Reshaping a minibinder for ATP synthase subunit alpha

A tyrosine stood out at one end of this site on ATP synthase subunit alpha, beside a stretch of greasy helical surface bordered by polar side chains. The binder designed against it had 67 residues in three helices. All structures and binding effects described here were computed, and none was measured.

Target sequence: MNVGLSVSRVGSAAQIKAMKQVAGTIKGELAQYREMAAFAQFGSDLDAATQKLLNRGARLVELLKQPQFSPLKTQEQVAVIYAGVNGYLDAIPVNKVRAFEEGLLRFLRDKHADILDGIWAQKSLTDDLKARLKSAVDAFAKSFA

Starting binder: SDEEERERLLEELKEAVERLVEVLVIFEQGGDEENVKKTINQIIDLVIYYISEGVDEDDILEWLLNN

Each mutant carried two substitutions in the binder and was compared with the parent sequence, meaning the best design up to that point.

The first mutant combined I26R and K38R. In helix 1, binder I26 had rested on target T74, V78, K123 and S124, while K38, in helix 2, lay on target V85 and hydrogen-bonded to N86. Taken on its own, this pair appeared to disfavor predicted binding. R38 preserved its contacts, but R26 let go of T74 and S124. A positive charge probably sat poorly between the target's valine and lysine.

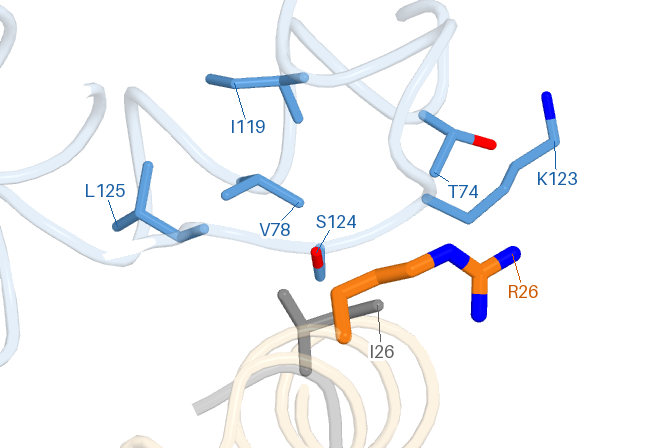
I26R near target T74, V78, K123 and S124, with the old side chain gray, the new one orange and target residues blue. Only one of the repeated predictions is pictured each time, with dashes for its possible hydrogen bonds; the text goes by what most predictions agree on, which may be fewer bonds.

Next came V21I, where the valine had touched target Q15 and M19, and L61Q, where the helix 3 leucine had met target L30. If tested, this mutant should come out about level with the parent sequence, according to the prediction. I21 added target A18 and Q61 only grazed the surface, so a small gain may have offset a small loss.

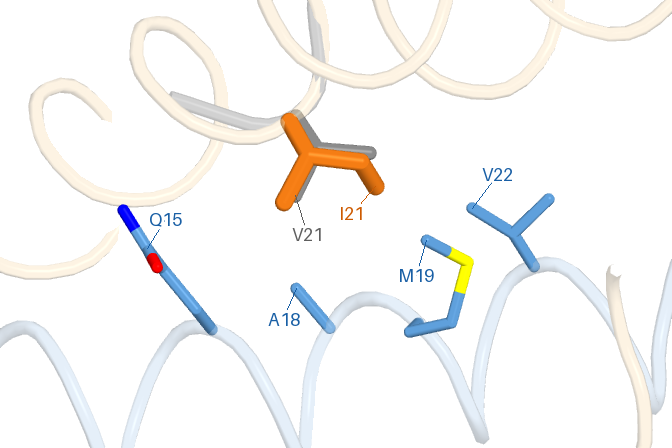
V21I beside target Q15, A18, M19 and V22.

V21P and I26Q replaced that same valine and the isoleucine resting on target V78. The combination was predicted to reduce affinity sharply. No reliable bound arrangement emerged, leaving no contacts to interpret. Proline lacks the backbone hydrogen that a helix needs and may have distorted helix 1, while glutamine made a greasy contact polar.

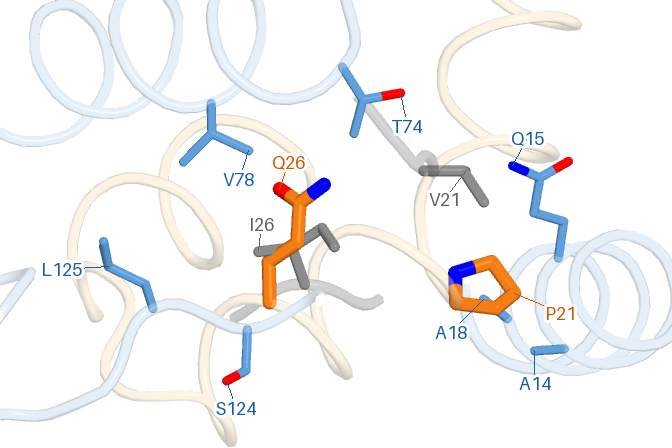
V21P and I26Q laid onto the earlier design's pose, near target A14, Q15, A18, V78 and S124.

L24E and I51L altered binder residues that had leaned on target A18 and L30, respectively. Against the parent sequence, predicted binding was far weaker. E24 found no lasting partner, and L51 hardly reached L30. A charge beside nonpolar surface could have been costly, as could the changed branching at position 51.

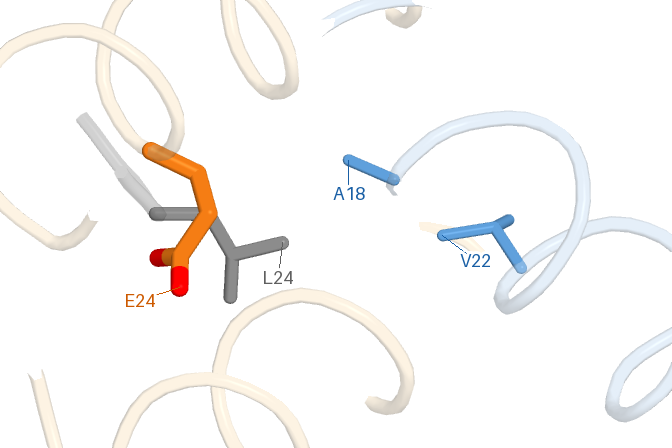
L24E with target A18 and V22.

E22D shortened a glutamate hydrogen-bonded to target T74 and Q77, and D45E lengthened an aspartate that skimmed target L53, R56 and G57. Relative to the parent sequence, they seemed to leave modelled complex formation about unchanged. D22 bonded to target Q15 instead, and E45 lay against L53 and formed a salt bridge with R56. Even that new charge pair brought no net benefit.

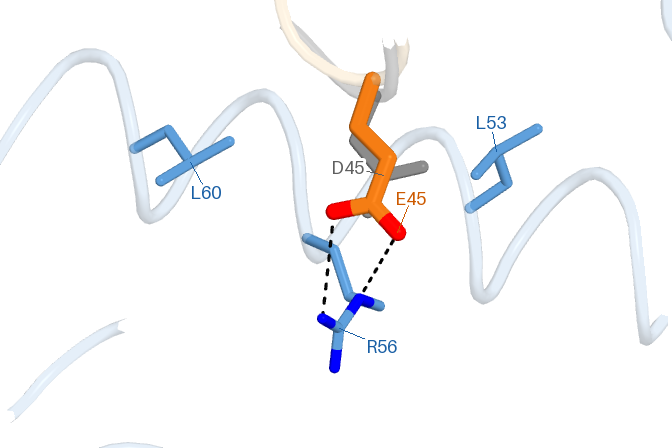
D45E with target L53, R56 and L60.

R19K came with D45A. Binder R19 had hydrogen-bonded to the backbone of target L64 and touched Q66 and Q77, while D45 had only brushed the area around target L53. The mutant's predicted grip was tighter than before, and it became the parent sequence. K19 kept the backbone bond, A45 settled on L53, and binder Q42 gained a bond to the L53 backbone. Removing an acid beside a leucine plausibly helped, although both substitutions shared the result.

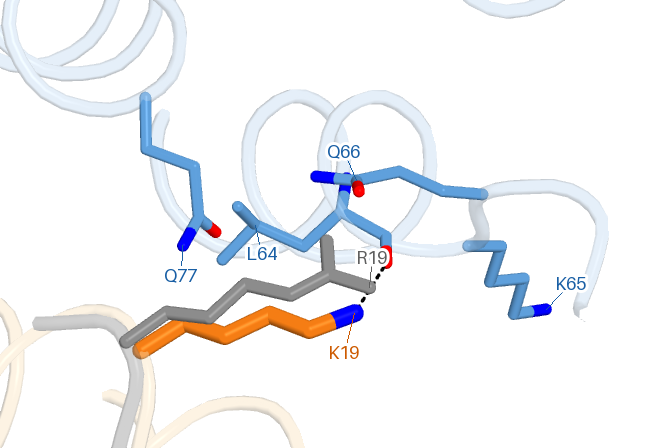
R19K among target L64, K65, Q66 and Q77.

I26V trimmed the isoleucine now resting on target V78, K123 and S124, and E28I replaced a glutamate that scarcely met target Q21. Taken together, they appeared to disfavor binding strongly in the model. V26 lost K123, and I28 made only glancing contacts. Valine may have been too short, with little compensation from the added isoleucine.

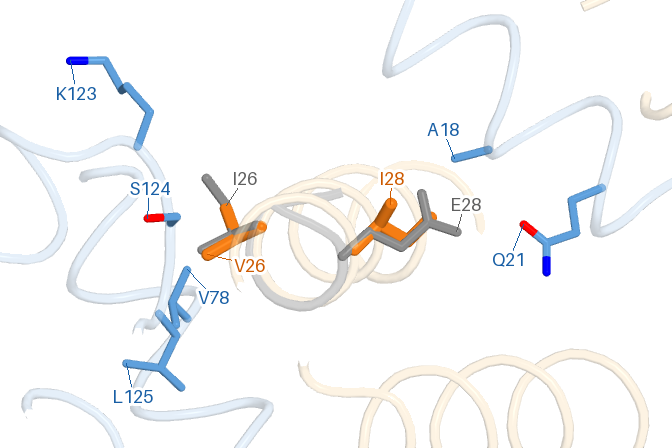
I26V and E28I with target A18, Q21, V78, K123 and S124.

E28D shortened the same glutamate near target Q21, while A45S added a hydroxyl to the alanine on target L53. This mutant was expected to come out behind the parent sequence. D28 had no stable target contact. S45 still touched L53, but binder Q42 lost its backbone bond there, suggesting that serine unsettled the local fit.

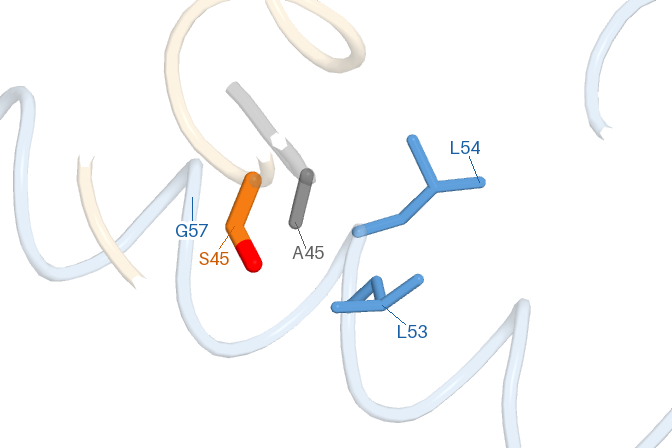
A45S beside target L53, L54 and G57.

G30F put a ring at the end of helix 1, where glycine had skirted target S124 and L125. Its partner, L61V, shortened a leucine then lying on target I26, K27 and L30. The computed effect was a large reduction in affinity. F30 reached target I119, but binder I26 lost target K123 and V61 made only faint contact. The ring may have crowded the target loop as helix 3 lost packing.

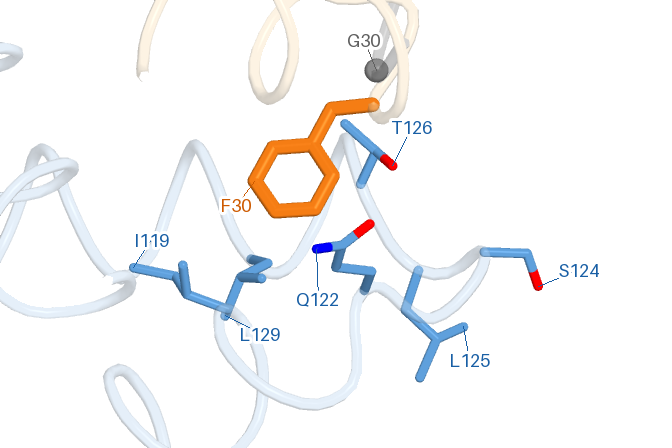
G30F with target I119, Q122, S124 and L125.

V25A shrank a valine on target A14 and Q15, and A45L enlarged the alanine on target L53. Predicted binding was weaker than for the parent sequence. A25 gave up A14, whereas L45 found nothing beyond L53. The extra bulk apparently did not repay the packing lost on helix 1.

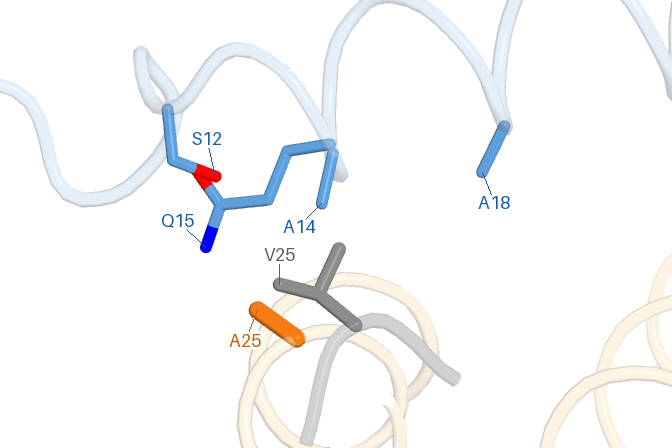
V25A near target S12, A14, Q15 and A18.

E28I returned with Q42F. Binder E28 had lightly touched target Q21, and Q42 had bonded to the target L53 backbone and packed against R56 and L60. Relative to the parent sequence, the pair seemed to disfavor complex formation in the prediction. I28 again made little contact. F42 lay on target L60, G84 and V85, and several other binder contacts shifted, perhaps because the ring needed more room.

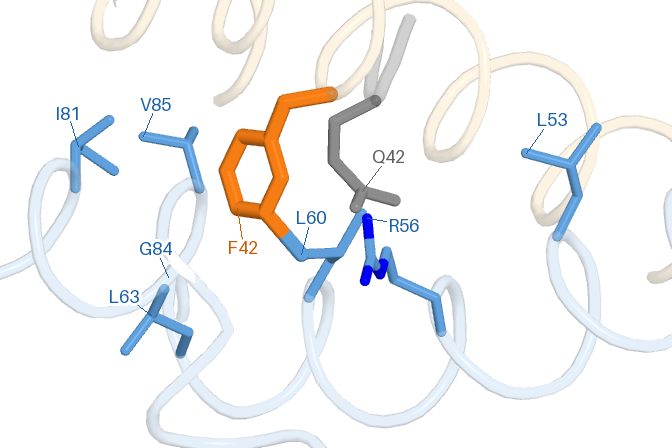
Q42F among target L53, R56, L60, G84 and V85.

T39S and V47P both fell in helix 2, where the threonine had brushed target V85 and the valine had rested on target I26. The modelled grip was looser than before. Both local contacts survived, though binder L20 lost target I81. A proline in mid-helix may have strained the fold.

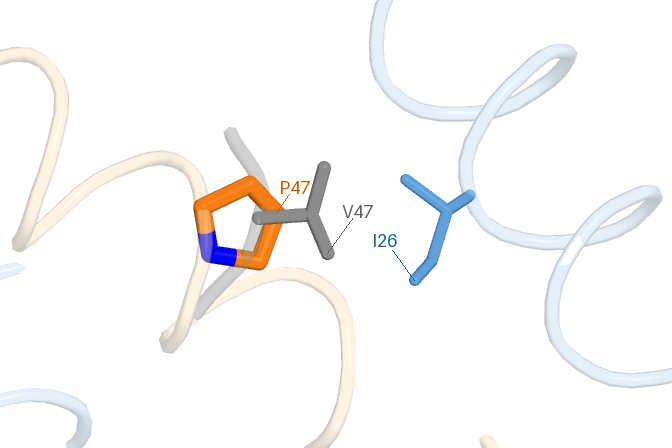
V47P against target I26.

L20Y replaced a leucine on target L64 and I81, and L46I a leucine over target G57. Together they appeared to weigh heavily against predicted binding. Y20 kept its neighbors and bonded to the backbone of target L60, while I46 moved onto L60 and V61. These gains did not explain the drop, although the larger ring may have wedged the surfaces apart, since binder Q42 lost its backbone bond.

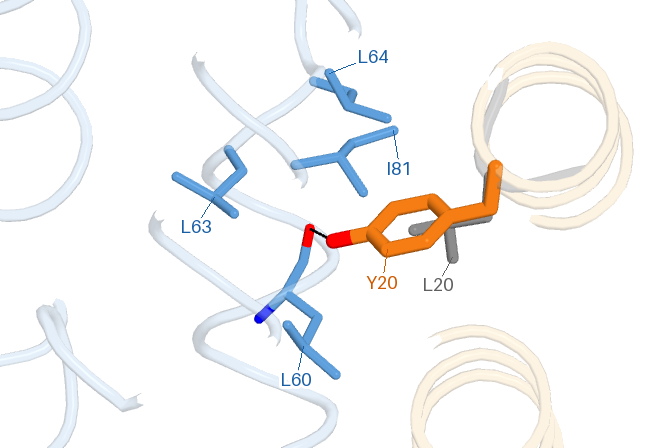
L20Y among target L60, L63, L64 and I81.

Q29K changed a glutamine on target S124, and Q42A removed the glutamine bonded to the target L53 backbone. This mutant was expected to come out ahead of the parent sequence, and it took over that role. Both new side chains made only light contact, but binder A16, I40 and L46 regained target L64, T25 and L60, respectively. The smaller, helix-friendly alanine may have eased that packing, though its share could not be separated from the lysine's.

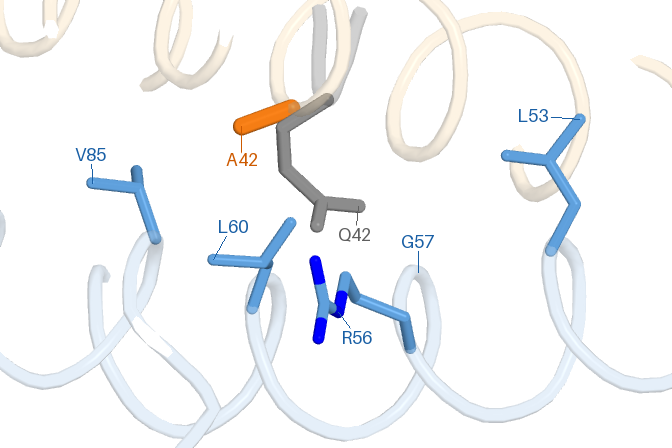
Q42A with target L53, R56, L60 and V85.

F27Y added a hydroxyl to the binder ring lying on target Y82 and L125, and A45P replaced the alanine on target L53. The pair was predicted to reduce affinity. Y27 bonded to the backbones of target V78 and Y82 but stopped packing on Y82, while P45 touched L53 and R56. Burying a hydroxyl or bending helix 2 could each have outweighed those bonds.

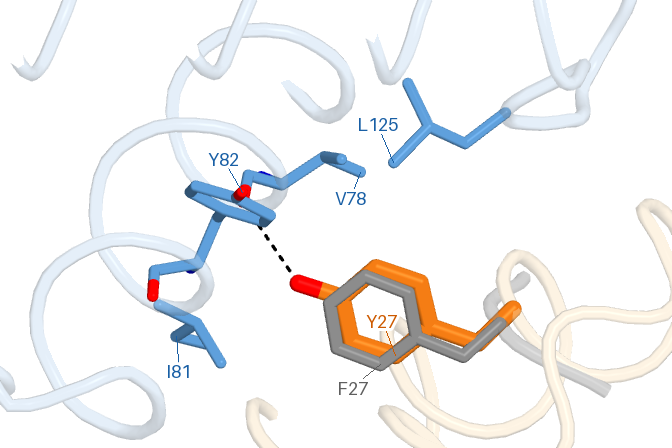
F27Y with target V78, I81, Y82 and L125.

I26A cut back the isoleucine on target V78, K123 and S124, and A45S again altered the alanine on target L53. Compared with the parent sequence, computed binding was weaker. S45 kept L53, but A26 only skimmed its former partners, probably leaving a gap.

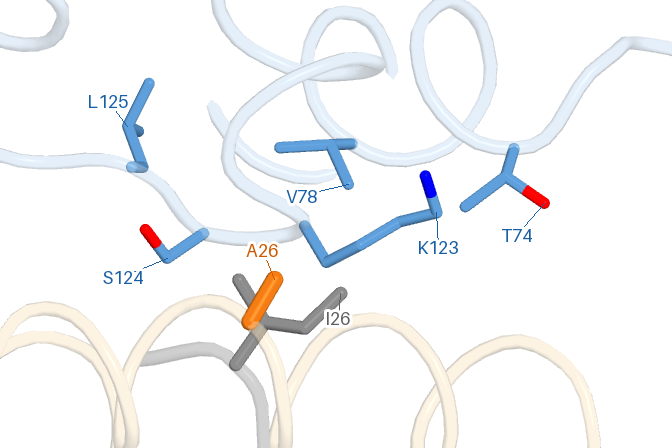
I26A near target V78, K123, S124 and L125.

K38R was paired this time with L65M. The lysine had engaged target V85 and N86, and the helix 3 leucine had touched target A23. Modelled complex formation seemed essentially unaffected. Both replacements kept their partners, as suited such conservative swaps. This suggested that I26R had been the costly half of the first mutant.

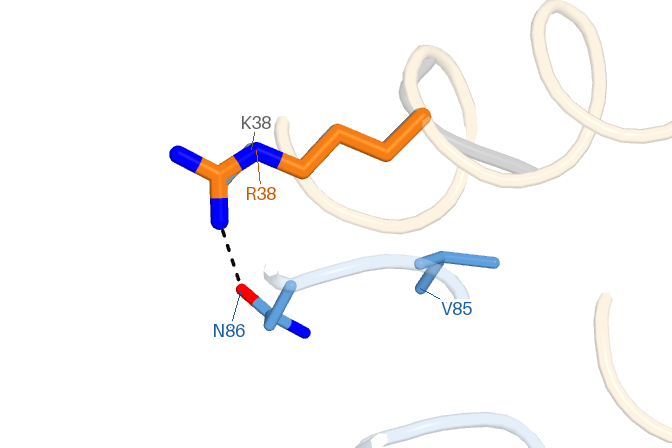
K38R beside target V85 and N86.

L24Q replaced a leucine now just grazing target A18 and V22, and I44T an isoleucine on target I26 and E29. The predicted grip was about as tight as before. Q24 packed against A18 and hydrogen-bonded to target Q21, perhaps offsetting T44's loss of target I26. A neutral amide might therefore have suited position 24 better than the earlier acid.

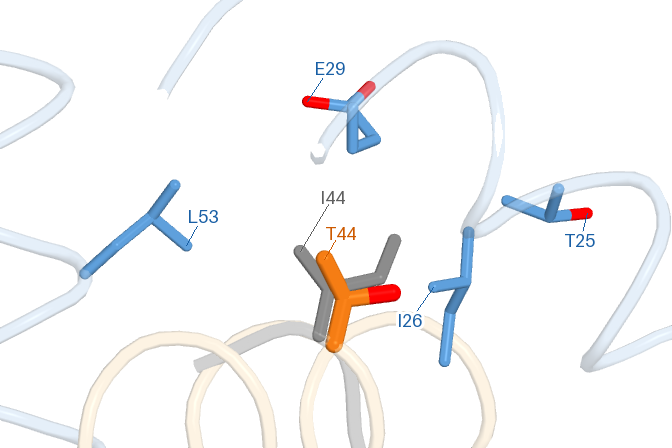
I44T with target T25, I26, E29 and L53.

K19R restored arginine where lysine had bonded to the target L64 backbone, and E57Y replaced a helix 3 glutamate that touched target L30 and formed a salt bridge with R34. The pair appeared roughly neutral for predicted binding. R19 added a bond to target Q77, while Y57 kept the packing without the salt bridge. Either basic residue seemed workable at position 19, hinting that D45A had driven the earlier gain.

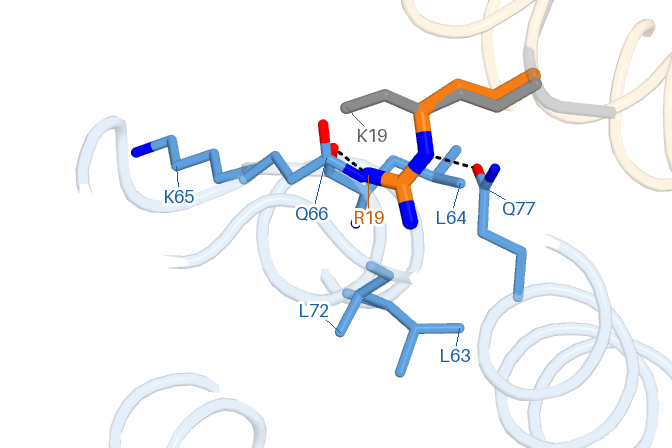
K19R with target L64, K65, Q66 and Q77.

The best design was thus the Q29K and Q42A mutant, which also carried R19K and D45A. It was predicted to bind far better than the starting binder, with a confidently modelled interface.

Final binder: SDEEERERLLEELKEAVEKLVEVLVIFEKGGDEENVKKTINAIIALVIYYISEGVDEDDILEWLLNN

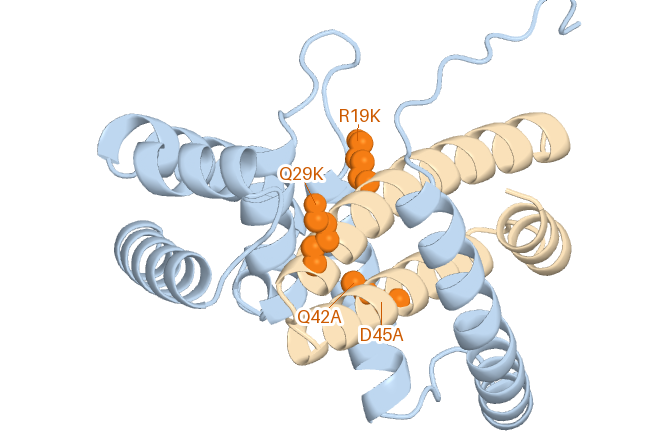
The final complex, with the target pale blue, the binder pale orange and side chains that differ from the start as orange spheres.

For this target, the predictions favored a broad nonpolar face. In helix 1, L20 covered target L64 and I81, V23 and I26 met target V78, V25 met target A14, and F27 lay on target Y82 and L125. Every mutant that replaced binder I26 fared worse, though always with a second substitution. Helix 2 supplied hydrophobic and aromatic residues at positions 43, 44 and 46 to 51, spanning target V22, I26, L30, Y33 and V61, while binder W63 and L64 covered target M19.

Around that face, the predictions favored lysine or arginine at binder positions 19 and 38, bonding to the target L64 backbone and to N86, and retained binder D32 against target K130. The best design had small alanines at positions 42 and 45, near target L60 and L53. The predictions argued for avoiding prolines within the helices, larger rings at positions 20, 30 and 42, and an acid at position 24. An added hydrogen bond or salt bridge did not reliably improve predicted binding, and the best design had given one up.